Nanobody design against an SgcJ/EcaC family oxidoreductase

The target, an SgcJ/EcaC family oxidoreductase from Microcoleaceae or possibly one domain of it, has the sequence: MKAQVFSLLITLLLVSGCTNQSNTAATSPASEANNSQKVVPVNTQVVAANPEESKKEVAATTQKWIDTVTSGKPNVVDEVVALYSPDALLWATVSKQKRDSSQELRDYFEVFAKLPELKAEGYKPVIRVYNNVAINSGYYTFTYKGEGNKKKAVPARYTFVYVKGNDGKWMIVEHHSSAIPKAPENLKPAVD

The starting binder is a nanobody of 118 residues: QVQLQESGGGLVQAGGSLRLSCAGSGRTSIVLSYAWFRQAPGKEREFVSSILTIFGDTVYRDSVKGRFTIARDNAANAVYLQMNSLKPEDTAVYYCAARRGNKEYDYWGQGTQVTVSS

Predicted starting complex, target first:
Amino acid sequence: MKAQVFSLLITLLLVSGCTNQSNTAATSPASEANNSQKVVPVNTQVVAANPEESKKEVAATTQKWIDTVTSGKPNVVDEVVALYSPDALLWATVSKQKRDSSQELRDYFEVFAKLPELKAEGYKPVIRVYNNVAINSGYYTFTYKGEGNKKKAVPARYTFVYVKGNDGKWMIVEHHSSAIPKAPENLKPAVD
Amino acid sequence: QVQLQESGGGLVQAGGSLRLSCAGSGRTSIVLSYAWFRQAPGKEREFVSSILTIFGDTVYRDSVKGRFTIARDNAANAVYLQMNSLKPEDTAVYYCAARRGNKEYDYWGQGTQVTVSS
């Protein structure tokens, strides 16, 4: 079965300034019998989620992902996988292979999140919000203690796509991360 | 539990080449790095090369740098050591090893003999 991006159903109708008020329901006996739990519009105008507040929330959510994945805690794998929606896609390598199950995500983070002395720096987000969907694109650099006790750095480019659920939490539905390409040695000026 | 099995050793003339293979089985999804070690008779076991399973970083002992190449085939769950320009001092039993996280190398193969004659 193909994984589908689940848009959470909006259980609240956001209606601005219309005549759908309860005065039409007052004229129907069947609507009273059916509507002892009637749904009334919460307000007459609701602007889609405040883009500036949503950008702050998404930036903080990605910061939480960074803090979690670099935490070094014994339960890091459980904690980082919990930040992903059940239907999320992770493109950890630039390839045709994807990770689209909880086990595949766990397998990836069993290695990545347990790199010795894993740290992150240079987080610079560019966030765009489209109602309950947000895209955070930018850079981060991971550092870790590599083979031979050498400190290694992996500058990378990322895209996170988030969906805000009914519980108000932004969940990762797509995550692409790739190292900045190594081109011929003069792409990054290595003057020595 | 990770199990490692080396193959590809043998006798070769100085200047020749060999390719060693290390087949991994079991819970290889949690292996952080694979390495080759070698031990000549009467000597301590020494590091030859290693590769991270993520990012693909490699490290080489100085005396083999430029002659040996470590590579990983993720699909085959295998690690290779291509050994070129072999010298008599490369004669040893070669061991494949694996480690998880920040632990020492806990998983070892049984070794494969490489003999380089002059």

Residues are numbered sequentially along each chain, without an antibody numbering scheme. All structures and binding effects described here come from computed models of the complex, not from measurement.

The site on the target combines a helical stretch (including D107, Y108, E110, V111, F112 and K114), the loop residues V94, L115 and P116, and a strand region running from Y144 to V154. In the starting model, the binder's CDR1 lies along D107, E110, L115 and P116. From CDR2, L52, I54 and F55 meet a largely hydrophobic surface that includes the target's F112, L115 and Y144, while D57 hydrogen-bonds to Y144. The target's E147 accepts hydrogen bonds from the binder's S33, S50 and Y105 and forms a salt bridge with R99. Each variant is built on the best design so far and compared with it.

(1) V59Q in CDR2, together with D106G in CDR3, is predicted to improve binding. The binder's V59 rests against the target's E147. Glutamine keeps that contact, and its longer side chain also reaches G148 and hydrogen-bonds to its backbone. Position 106 has no steady contact with the target before or after. Elsewhere, the binder's R27 and R100 gain salt bridges to the target's D107 and E110. The new hydrogen bond is a plausible contributor, although the two replacements cannot be credited separately. Both are carried forward.

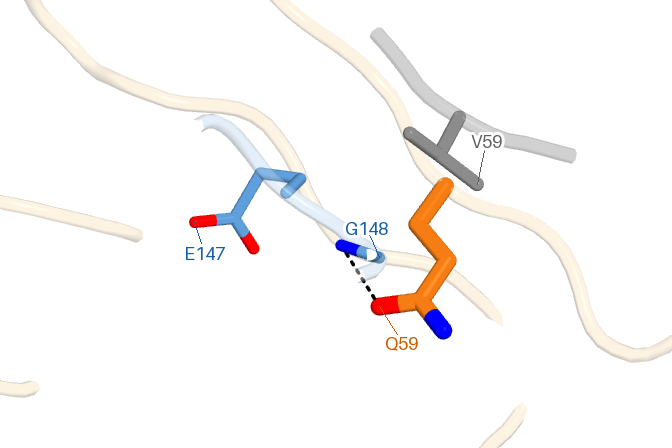
V59Q beside the target's E147 and G148, with the old side chain in gray, the new one in orange and target residues in blue. Throughout, dashed lines are the polar contacts of just the one model drawn; the text follows the consensus of the predictions, so the two can differ.

(2) With S50P in CDR2 and G101D in CDR3, the modelled interface deteriorates. Proline still touches the target's E147 but has no hydroxyl to replace the serine's hydrogen bond. Position 101 only grazes the target's K114, and aspartate makes no salt bridge there. The binder's F55 gains contact with V94, while L32 loses L115 and Q59 loses E147. The missing hydrogen bond may explain part of the decline, and the pair is dropped.

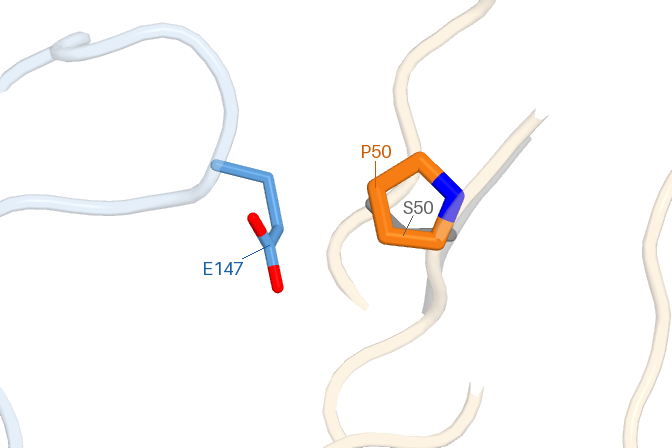
S50P with the target's E147.

(3) The combination of S50R and R99K, in CDR3, is predicted to be deleterious. Positive side chains might seem suited to the target's E147, yet R50 only brushes residues 145 to 147, and K99 loses the salt bridge made by arginine. The binder's S33 also loses its hydrogen bond to E147. Gains elsewhere, including a salt bridge from D57 to the target's K152, do not compensate. Geometry appears to matter more here than charge alone.

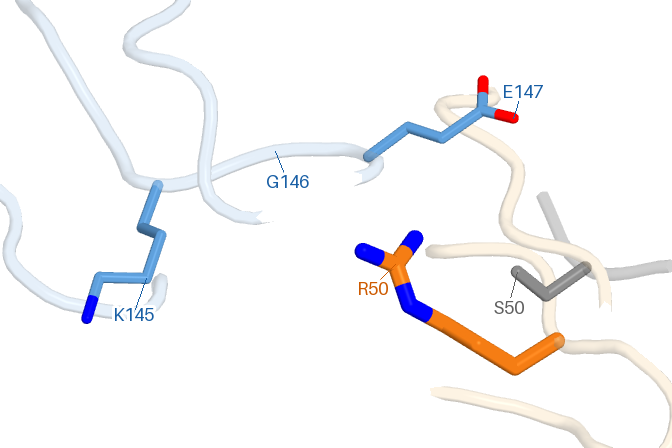
S50R with the target's K145, G146 and E147.

(4) T53R in CDR2 is predicted to be neutral. Threonine and arginine alike make only glancing contact with the target's V111, so the added length and charge find no partner. The binder's L52 gains contact with L115, while I54 loses Y108. Position 53 seems peripheral, despite lying between residues that engage the target, and T53 is retained.

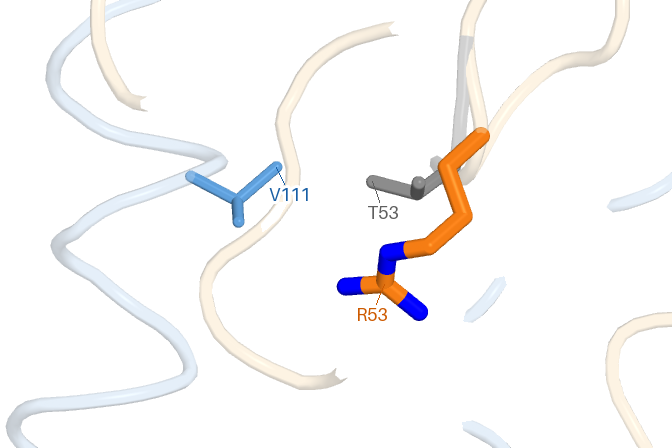
T53R near the target's V111.

(5) R27D and L32T, both in CDR1, are predicted to destabilize the complex severely. The model yields no reliable binding arrangement, so the new contacts cannot be described. Previously, R27 pairs with the target's D107 and L32 lies against L115. Aspartate would bring like charges together, and threonine offers a shorter, more polar side chain to a hydrophobic neighbor. Either could be responsible, and neither is kept.

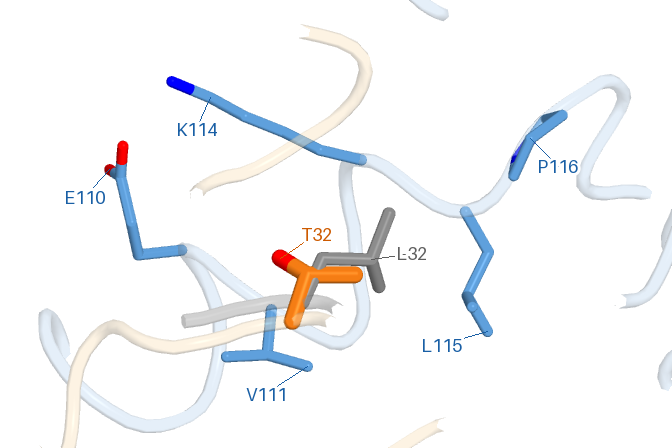
L32T with the target's E110, V111, K114, L115 and P116.

(6) Y105D in CDR3 is predicted to impair binding. In the best design so far, Y105 makes only marginal contact with the target's E147, and aspartate makes no steady contact at all. The binder's S33 loses its hydrogen bond to E147 and L32 loses L115, although F55 gains V94. The effect may be indirect: removing the ring could unsettle neighboring side chains, and a new negative charge near E147 could be unfavorable. Tyrosine stays.

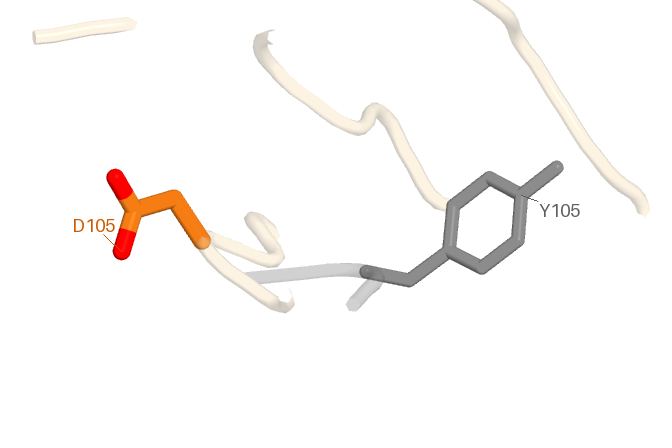
Y105D, with the old binder laid onto the new pose and no target residue close enough to be drawn.

(7) Pairing S33H in CDR1 with F55V in CDR2 is predicted to be strongly deleterious, and the binder can no longer be placed with confidence. In the parent, S33 hydrogen-bonds to the target's E147, while the F55 ring lies against F112, L115, Y144 and V154. Histidine may be too bulky for the first role and valine too small for the second, but this variant cannot distinguish the two explanations.

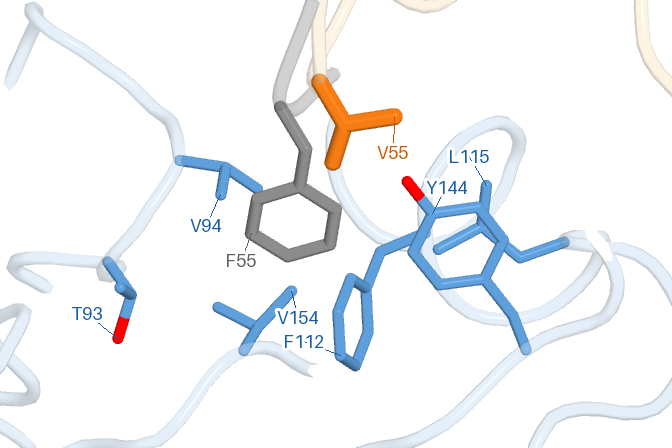
F55V with the target's T93, V94, F112, L115, Y144 and V154.

(8) S50D with D57K, both in CDR2, is predicted to impair binding greatly. Again the model settles on no dependable arrangement. Aspartate at 50 would substitute a negative charge for a hydrogen-bond donor beside the target's E147. Lysine at 57 would remove the carboxylate that hydrogen-bonds to Y144 and put a positive charge near the target's K152. Repulsion at either place is a reasonable inference, and the pair is discarded.

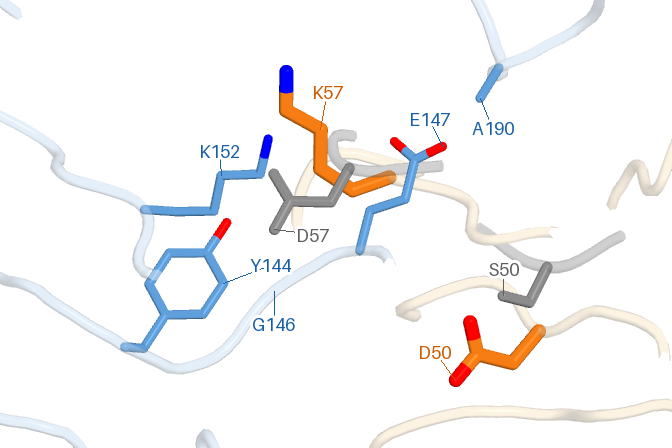
D57K and S50D with the target's Y144, G146, E147, K152 and A190.

(9) L32M in CDR1 is predicted to stabilize the complex. Leucine contacts the target's L115, whereas methionine lies against V111 and K114 as well. Its longer, unbranched and flexible side chain probably follows this surface more closely while remaining hydrophobic. In CDR2, L52 also gains contact with L115, and F55 with V94. As the only replacement in this variant, L32M can be credited with the gain, and it joins Q59 and G106 in the best design so far.

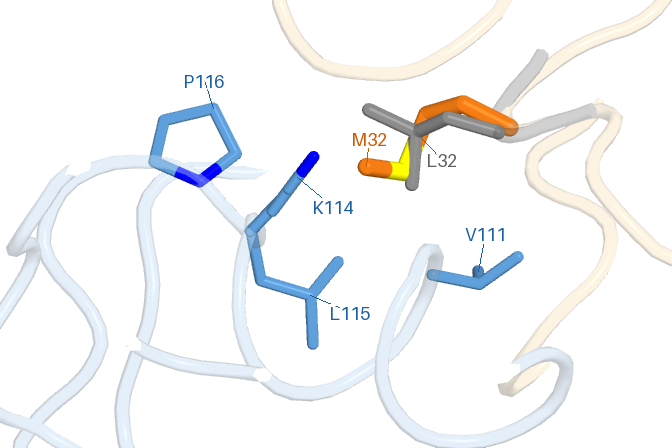
L32M with the target's V111, K114, L115 and P116.

(10) With F55L alone, the modelled interface deteriorates sharply. Phenylalanine spans the target's V94, F112, L115, Y144 and V154, but leucine retains only Y144 and V154. Hydrophobic character is evidently insufficient, and the broad, flat ring seems necessary to reach across this pocket. F55 is kept.

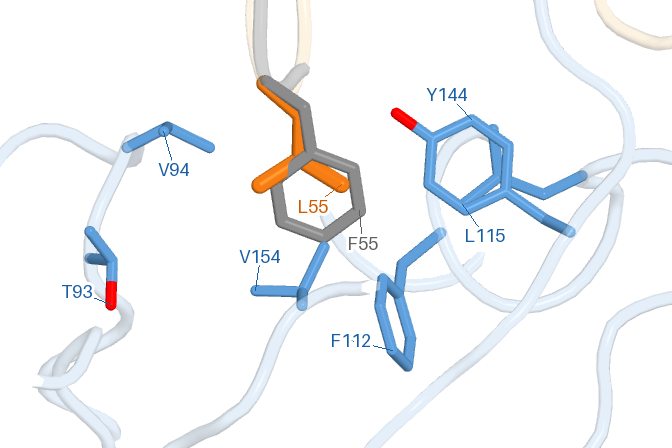
F55L with the target's T93, V94, F112, L115, Y144 and V154.

(11) The adjacent CDR2 replacements I51S and L52F are predicted to destabilize the complex greatly. Position 51 scarcely meets the target's E147 in either form. F52 keeps the leucine's contacts with L115, Y144 and E147 and adds P116 and G146, while the binder's I54 loses Y108. These contacts do not readily explain so large a decline. The ring may displace the loop, or serine may remove internal support that I51 gives the nanobody. Neither is adopted.

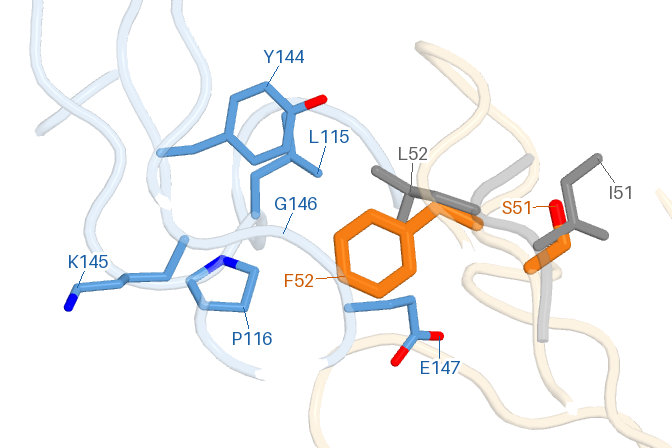
L52F and I51S with the target's L115, P116, Y144, K145, G146 and E147.

(12) S50K combined with F55Y is predicted to be highly deleterious. Locally both look acceptable: K50 forms a salt bridge with the target's E147, and Y55 touches the same residues as phenylalanine. However, the binder's S33 loses its hydrogen bond to E147, and L52 loses L115 and Y144. Lysine may crowd its neighbors, or the tyrosine hydroxyl may sit poorly in a hydrophobic pocket. A new salt bridge does not guarantee a better interface.

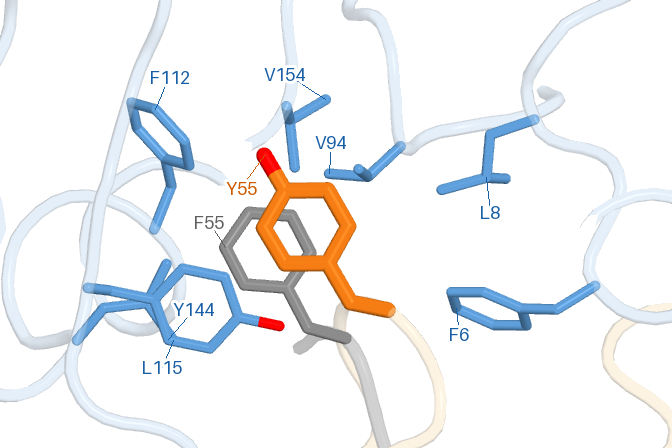
F55Y with the target's F6, L8, V94, F112, L115, Y144 and V154.

(13) S33N and S50H together are predicted to impair binding severely. Each serine hydrogen-bonds to the target's E147, and although asparagine and histidine can also donate hydrogen bonds, neither keeps a steady contact. The R99 salt bridge disappears too, as do the contacts of L52 with E147 and Q59 with G148. The larger side chains probably keep the glutamate from seating among its partners, and both serines are retained.

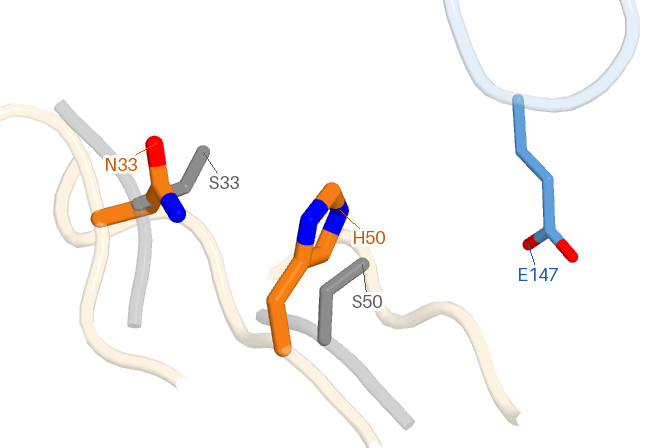
S50H and S33N with the target's E147.

(14) When T53Y accompanies F55T, the modelled interface deteriorates markedly. Y53 has no steady contact with the target. T55 touches and hydrogen-bonds to Y144 but gives up V94, F112, L115 and V154, and the binder's I54 loses Y108 and L115. Since F55L alone is predicted to be very damaging, loss of the ring is the likelier cause, although a contribution from Y53 cannot be excluded.

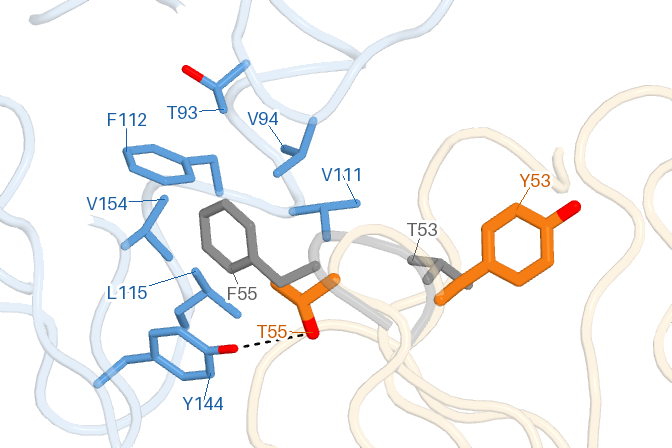
F55T and T53Y with the target's T93, V94, V111, F112, L115, Y144 and V154.

(15) S33L with L52M is predicted to destabilize the complex by a wide margin. L33 touches the target's E147 but cannot hydrogen-bond to it. M52 keeps L115 and loses Y144 and E147, while the binder's Q59 loses G148. The pair thus seems to loosen the hold on this side of the site, and it is not kept. The predicted benefit of methionine at 32 does not recur at 52, at least in this combination.

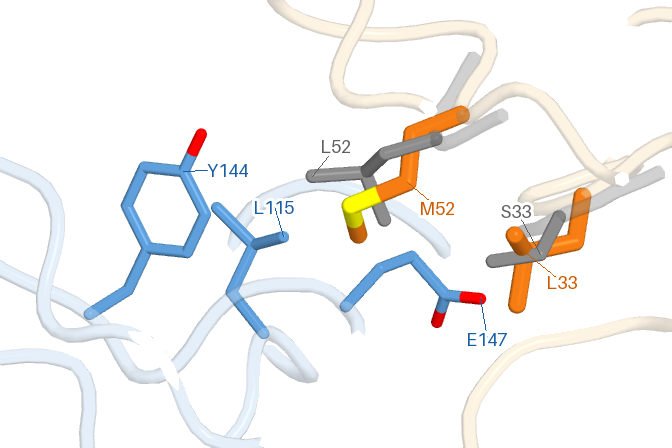
L52M and S33L with the target's L115, Y144 and E147.

(16) F55I on its own is predicted to be strongly deleterious. Isoleucine contacts the target's V94 and Y144 but loses F112, L115 and V154, and the neighboring I54 loses Y108. Leucine and isoleucine each cover a different part of the pocket, which supports the inference that phenylalanine is needed to fill it.

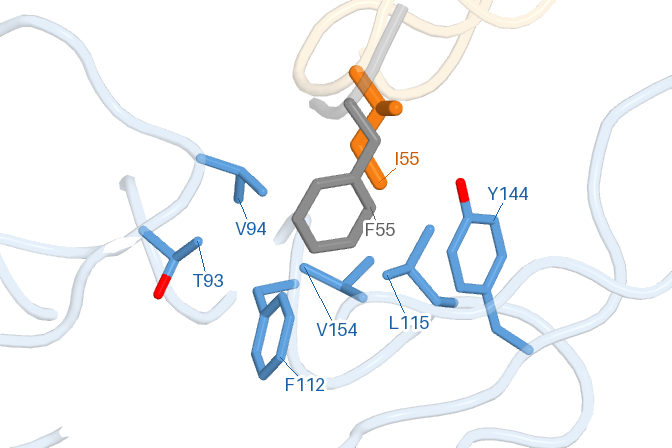
F55I with the target's T93, V94, F112, L115, Y144 and V154.

The best design overall is variant 9, carrying L32M, V59Q and D106G. It is predicted to bind far better than the starting nanobody, and its interface is modelled with confidence. Its sequence is: QVQLQESGGGLVQAGGSLRLSCAGSGRTSIVMSYAWFRQAPGKEREFVSSILTIFGDTQYRDSVKGRFTIARDNAANAVYLQMNSLKPEDTAVYYCAARRGNKEYGYWGQGTQVTVSS

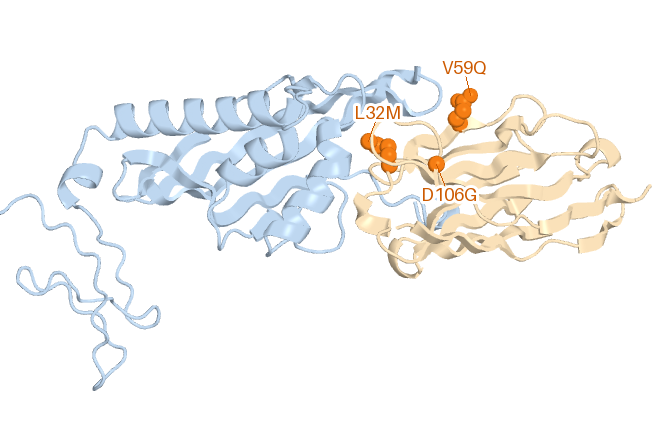
The whole final complex, with the target in pale blue, the binder in pale orange and side chains that differ from the start as orange spheres.

For this target, the predictions favor a hydrophobic center with closely fitted polar contacts around it. Phenylalanine at binder position 55 fills the pocket formed by the target's V94, F112, L115, Y144 and V154, flanked by L52 and I54. Methionine at 32 extends the packing over V111, K114 and L115. The target's E147 is best served by small hydroxyl side chains at 33 and 50 and arginine at 99, though these positions were only tested in paired replacements. At the edges, the favored design pairs R27 with the target's D107, D57 with Y144 and K152, and Q59 with G148, and it keeps tyrosine at 105. The models argue against smaller side chains at 55, bulkier ones at 33 and 50, and charges that match nearby target charges. An added contact is worth little if it disturbs the hydrophobic center or the hydrogen bonds around E147.